The target is a PPC domain-containing protein from the Desulfovibrionaceae. The site is a helix rich in charged residues, together with neighbouring loops and strands, and the binder is an antibody Fv.

Target sequence: MIVSEGRLGRVFVLRLGDGDRLPDAIEDFARTRGVEAALVAALGGLENGRLVTGPEDGRTMPPTAMLTAIDAVHEAAAVGTLFPGPDGTPRLHMHAALGRKGETKTGCVRPGLDVWKIFEVVVIEITGTDLARAKDPETGFELLGRKHG

Starting design: VH: DVQLQESGPSLVKPSQTLSLTCSVTGDLDLVPGLSWIRKFPGNRLEYMGYVFDAERLKYNPSLKSRISITRDTSKNQYYLDLNSVTTEDTATYYCANILLDYWGQGTLVTVSA VL: DIVLTQSPATLSVTPGNSVSLSCRASQSVDNYFHWYQQKSHESPRLLIKYASTRVSGIPSRFRGRGRGTRFRLSINSVETEDFGMYFCQQFSYFPLTFGGGTKLEIK

Residues of the heavy and light chains carry the prefixes H: and L:, and target residues carry none. Numbering runs sequentially along each chain rather than following an antibody scheme. All structures and binding effects here come from computational prediction, not from experiment. Each mutant is made from, and compared with, the best design so far, called the incumbent.

We begin with glutamine in place of H:Pro32, a CDR-H1 residue that rests against Thr32 and Arg33 at the end of the target helix. With this change, binding is predicted to improve. Glutamine touches the same residues, while L:Tyr93 loses its contact with Asp87. The contacts do not explain the gain, although removing proline may let the loop settle more comfortably. This mutant becomes the incumbent.

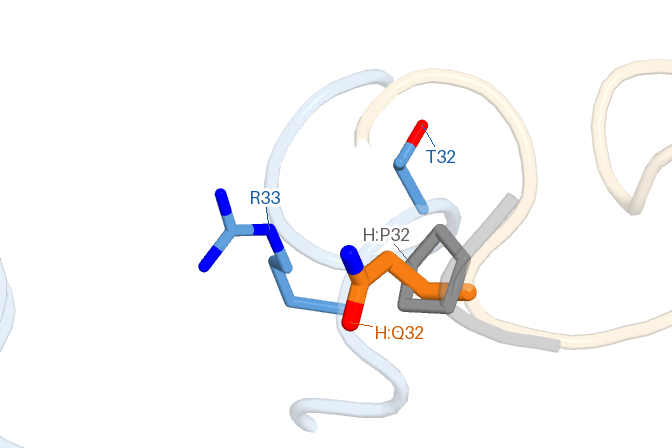
Glutamine in place of H:Pro32, beside Thr32 and Arg33, with the old side chain gray, the new one orange and the target's residues blue. Throughout, dashed lines are the polar contacts of just the one model drawn; only those that persist from model to model count as bonds in the text.

Next comes histidine in place of L:Tyr32 in CDR-L1. The tyrosine donates a hydrogen bond to Glu27 and lies against both Glu27 and Arg91. The computed verdict is that binding deteriorates sharply. The mutant cannot be placed reliably on the target, perhaps because the shorter ring cannot reach Glu27 while still covering Arg91. Tyrosine stays.

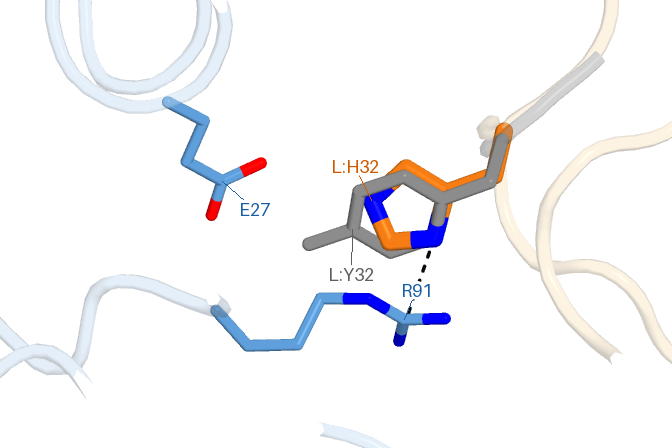
Histidine in place of L:Tyr32, with Glu27 and Arg91.

One mutant combines tyrosine in place of H:Arg56, tyrosine in place of L:Lys49 and asparagine in place of L:Tyr50. The CDR-H2 arginine, though close to the like-charged Arg10, hydrogen-bonds to the backbone of Arg33 and Gly34. The framework lysine forms a salt bridge with Asp28, and the CDR-L2 tyrosine covers Asp24 and Asp28, hydrogen-bonding to the latter. Given these changes, the binder is expected to bind far worse. No dependable arrangement emerges, and the set is dropped. Stripping Asp28 of its partners is a plausible cause, but no single change can be blamed.

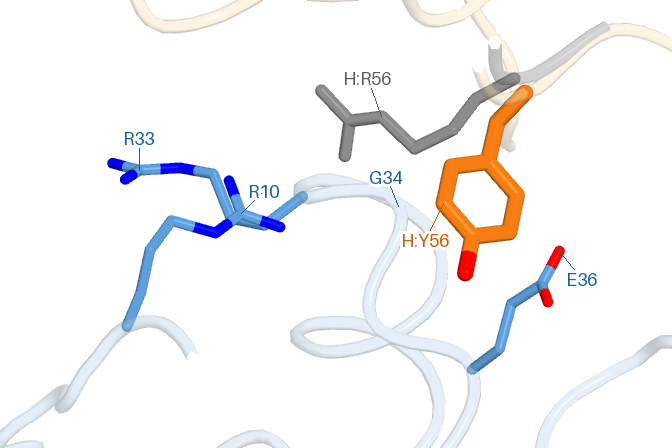
Tyrosine in place of H:Arg56, laid onto the earlier design's pose, with Arg10, Arg33, Gly34 and Glu36.

Consider phenylalanine in place of L:Tyr93, which in the incumbent leans on Pro86 from CDR-L3. The predicted outcome is essentially no change in affinity. Phenylalanine keeps the contact, suggesting that the ring matters here and the hydroxyl does not. The incumbent stands.

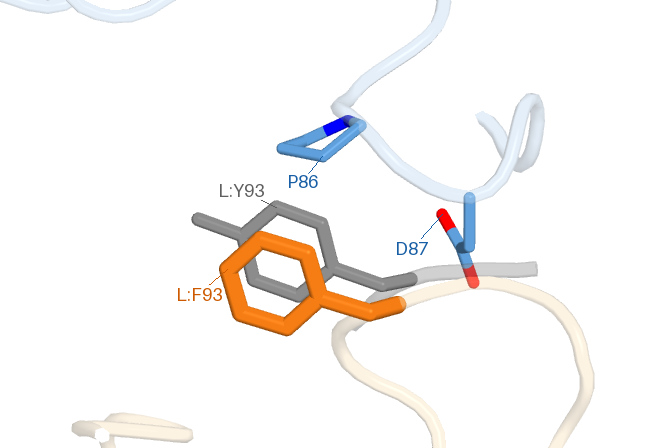
Phenylalanine in place of L:Tyr93, near Pro86 and Asp87.

Another mutant has serine in place of L:Tyr32, the residue that spans Glu27 and Arg91. Modelled affinity falls far below the incumbent's, and the position of the binder becomes uncertain. Serine offers a hydroxyl without a ring, and histidine a ring without a hydroxyl, so the site appears to need tyrosine's combination of reach and bulk. The change is rejected.

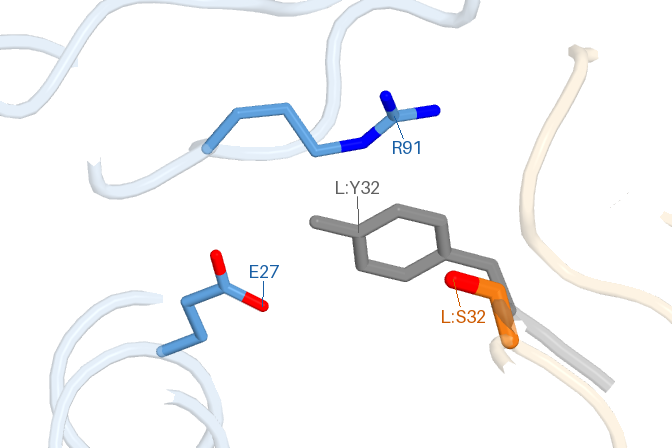
Serine in place of L:Tyr32, with Glu27 and Arg91.

Now take leucine in place of H:Gly33, a CDR-H1 residue with no consistent target contact. What this produces, in the prediction, is tighter binding. Leucine meets Gly34, and its neighbours rearrange: H:Asp29 settles against Arg33 and forms a salt bridge with it, and H:Arg56 reaches Glu36. Meanwhile H:Gln32 leaves Thr32 and H:Phe52 leaves Gly34. The benefit may come as much from reshaping the loop as from the leucine's own contact. This mutant is the new incumbent.

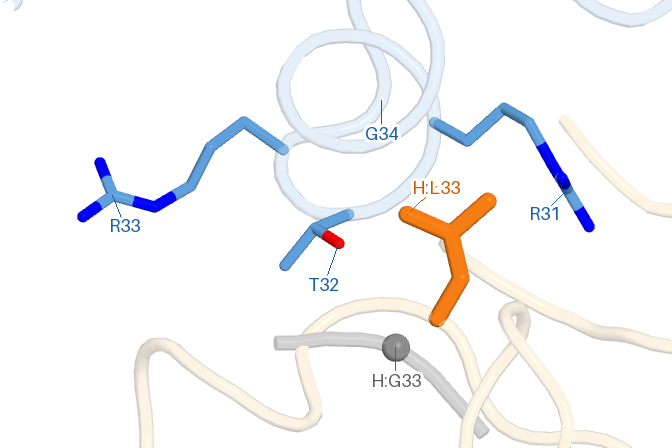
Leucine in place of H:Gly33, beside Arg31, Thr32, Arg33 and Gly34.

The following mutant has glycine in place of H:Asp29, the residue now paired with Arg33. If this change were made, binding would probably be severely compromised. The model finds no convincing complex. Glycine removes the negative charge and may also loosen the loop, and either could account for the loss. Aspartate stays.

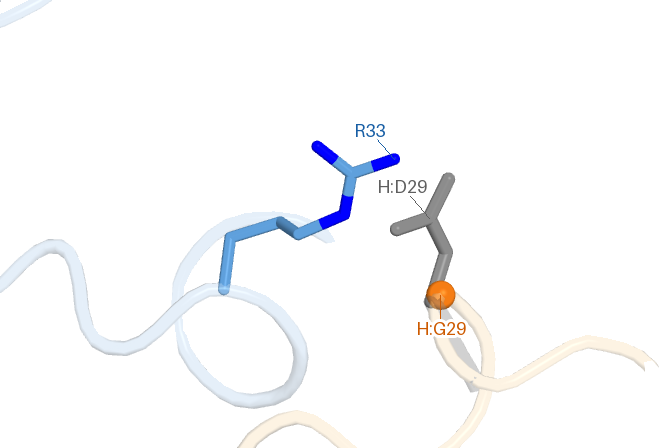
Glycine in place of H:Asp29, laid onto the earlier design's pose, with Arg33.

We turn to lysine in place of L:Tyr50, whose ring lies over Asp24 and Asp28 and whose hydroxyl bonds to Asp28. The computed result is that binding deteriorates greatly, with no trustworthy placement of the binder. A positive charge might seem to suit these aspartates, but a flexible lysine presumably cannot replace the broad, rigid surface of the ring. Tyrosine is retained.

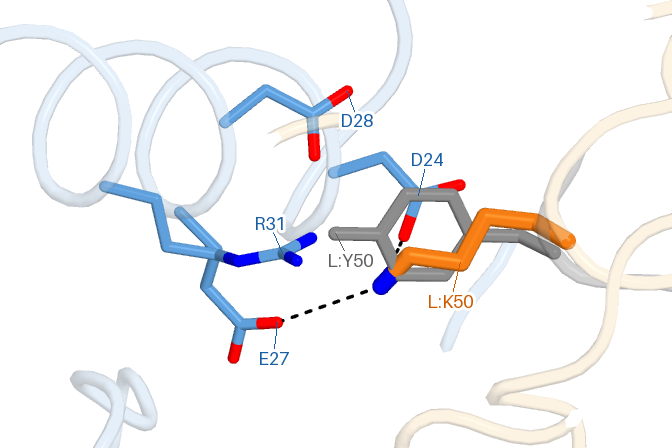
Lysine in place of L:Tyr50, with Asp24, Glu27, Asp28 and Arg31.

Arginine in place of H:Asp29, serine in place of L:Tyr32 and leucine in place of L:Tyr93 arrive together. The old residues engage Arg33, Glu27 with Arg91, and Pro86, respectively. So altered, the binder will likely bind much worse. Its orientation is unresolved, and the changes are discarded. Arginine could repel Arg33, but the serine was already very damaging alone, so we learn little about the other two.

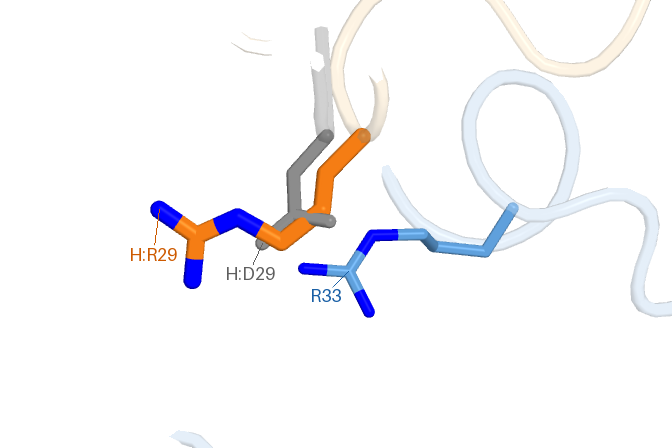
Arginine in place of H:Asp29, with Arg33.

Another combination has asparagine in place of H:Leu57 in CDR-H2, with glycine in place of L:Ser92 and arginine in place of L:Leu96 in CDR-L3. Neither leucine touches the target consistently, while the serine's backbone hydrogen-bonds to Arg91 and to the backbone of Asp87. The predicted outcome is a gain of affinity. H:Asn57 stays clear of the target, L:Gly92 keeps only the bond to Arg91, and L:Arg96 sits near the like-charged Arg31. These contacts offer no explanation, and no one change can take the credit. All three pass into the new incumbent.

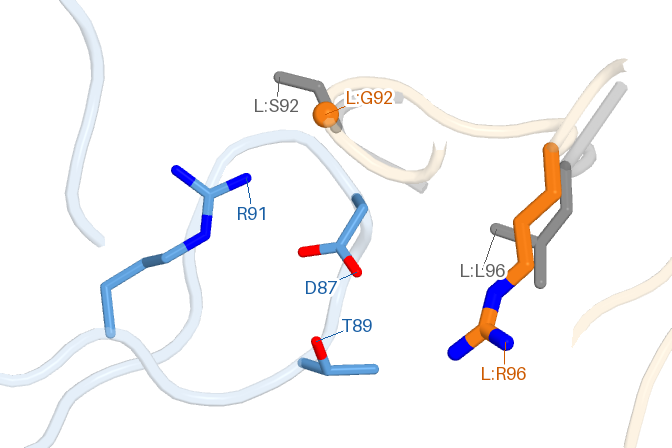
Glycine in place of L:Ser92 and arginine in place of L:Leu96, with Asp87, Thr89 and Arg91.

Next is arginine in place of H:Leu99, which sits against Asp28 and Arg31 from CDR-H3. Modelled affinity declines steeply from the incumbent's, and no firm binding geometry is found. Although arginine could pair with Asp28, it probably crowds and repels Arg31, whose hydrocarbon stem suits a nonpolar neighbour. Leucine stays.

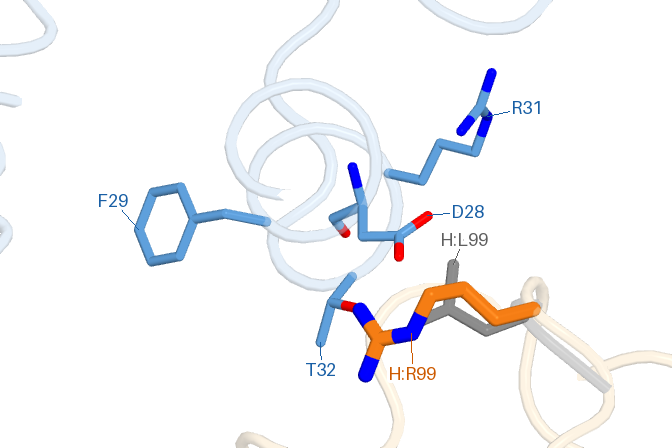
Arginine in place of H:Leu99, laid onto the earlier design's pose, with Asp28, Phe29, Arg31 and Thr32.

A further mutant carries tyrosine in place of H:Leu33, leucine in place of L:Tyr32 and proline in place of L:Thr53. H:Leu33 now only grazes the stretch from Arg31 to Gly34, L:Tyr32 still spans Glu27 and Arg91, and L:Thr53 in CDR-L2 hydrogen-bonds to Arg21. What the set produces is much weaker predicted binding, with no well-defined complex. Losing L:Tyr32 may be enough to explain this, so the other changes cannot be judged separately. None is kept.

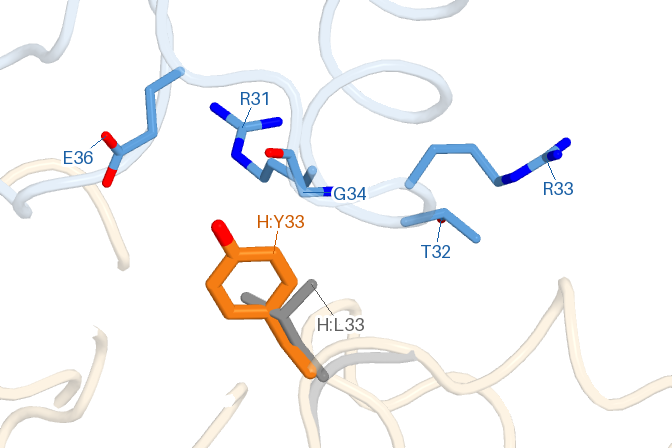
Tyrosine in place of H:Leu33, laid onto the earlier design's pose, with Arg31, Thr32, Arg33, Gly34 and Glu36.

Now consider asparagine in place of H:Ile98, a CDR-H3 residue in contact with Arg31. If this change were made, binding would probably be badly compromised. The binder again lacks a reliable position. As with H:Leu99, the likely lesson is that this part of the helix wants nonpolar cover. Isoleucine remains.

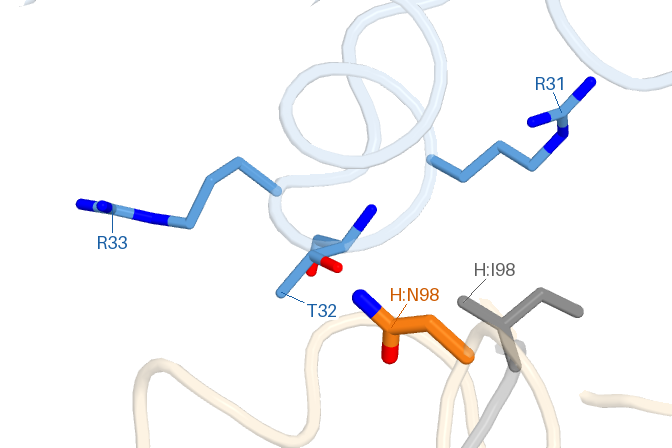
Asparagine in place of H:Ile98, laid onto the earlier design's pose, with Arg31, Thr32 and Arg33.

Another mutant has asparagine in place of L:Ser52, a CDR-L2 residue that just brushes Arg21. The computed verdict is that binding holds about steady. Asparagine gains a hydrogen bond to Arg21, but such a bond at the edge of an interface may do little more than replace one to water. The incumbent stands.

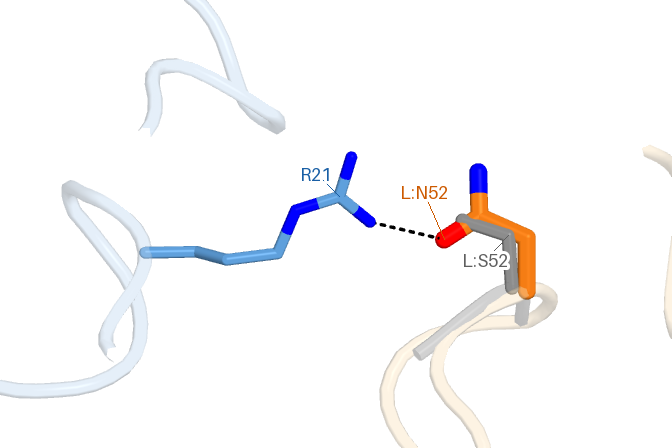
Asparagine in place of L:Ser52, with Arg21.

Take histidine in place of L:Tyr93, the ring that rests on Pro86. Given this change, the binder is expected to bind worse. Histidine leaves Pro86 and makes only glancing contact with Asp87, although H:Lys58 gains a hydrogen bond to the Asp87 backbone. Since phenylalanine was tolerated, the proline seems to prefer a larger, less polar ring. Tyrosine is kept.

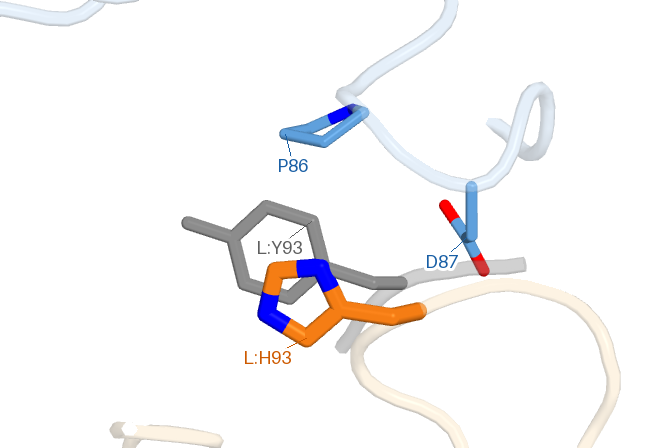
Histidine in place of L:Tyr93, near Pro86 and Asp87.

The best design overall carries H:Gln32, H:Leu33, H:Asn57, L:Gly92 and L:Arg96. It is predicted to bind far better than the starting design, and its interface is modelled with confidence.

Final design: VH: DVQLQESGPSLVKPSQTLSLTCSVTGDLDLVQLLSWIRKFPGNRLEYMGYVFDAERNKYNPSLKSRISITRDTSKNQYYLDLNSVTTEDTATYYCANILLDYWGQGTLVTVSA VL: DIVLTQSPATLSVTPGNSVSLSCRASQSVDNYFHWYQQKSHESPRLLIKYASTRVSGIPSRFRGRGRGTRFRLSINSVETEDFGMYFCQQFGYFPRTFGGGTKLEIK

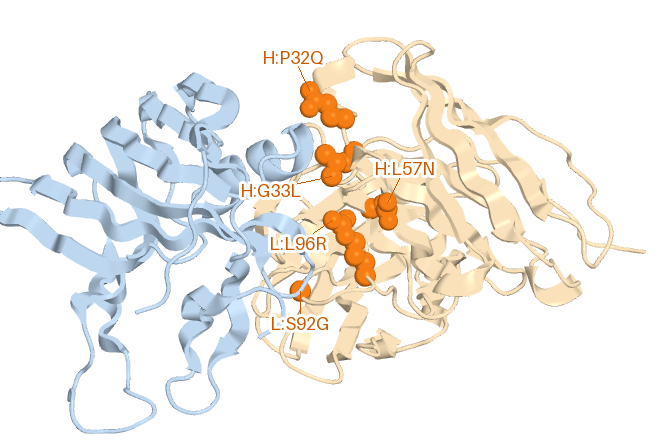
The whole final complex, with the target pale blue, the binder pale orange and the side chains that differ from the start shown as orange spheres.

Against this target, the predictions favor a binder that covers the charged helix with aromatic and aliphatic side chains and adds well-placed polar partners. The interface rests on tyrosine at L:32 for Glu27 and Arg91, tyrosine at L:50 for Asp24 and Asp28, nonpolar H:Ile98 and H:Leu99 against Arg31, and aspartate at H:29 for Arg33. L:Lys49 supplies a salt bridge to Asp28, though it was never changed alone. Pro86 is served equally by tyrosine or phenylalanine at L:93. In CDR-H1, glutamine at H:32 and leucine at H:33 are preferred to proline and glycine, possibly through loop shape.

The predictions argue against shrinking L:Tyr32, putting histidine at L:93, removing the acid at H:29, or making the CDR-H3 pair polar. They also warn against trading a close-fitting side chain for a positive charge simply because an acid lies nearby, and against expecting much from an extra hydrogen bond at the rim.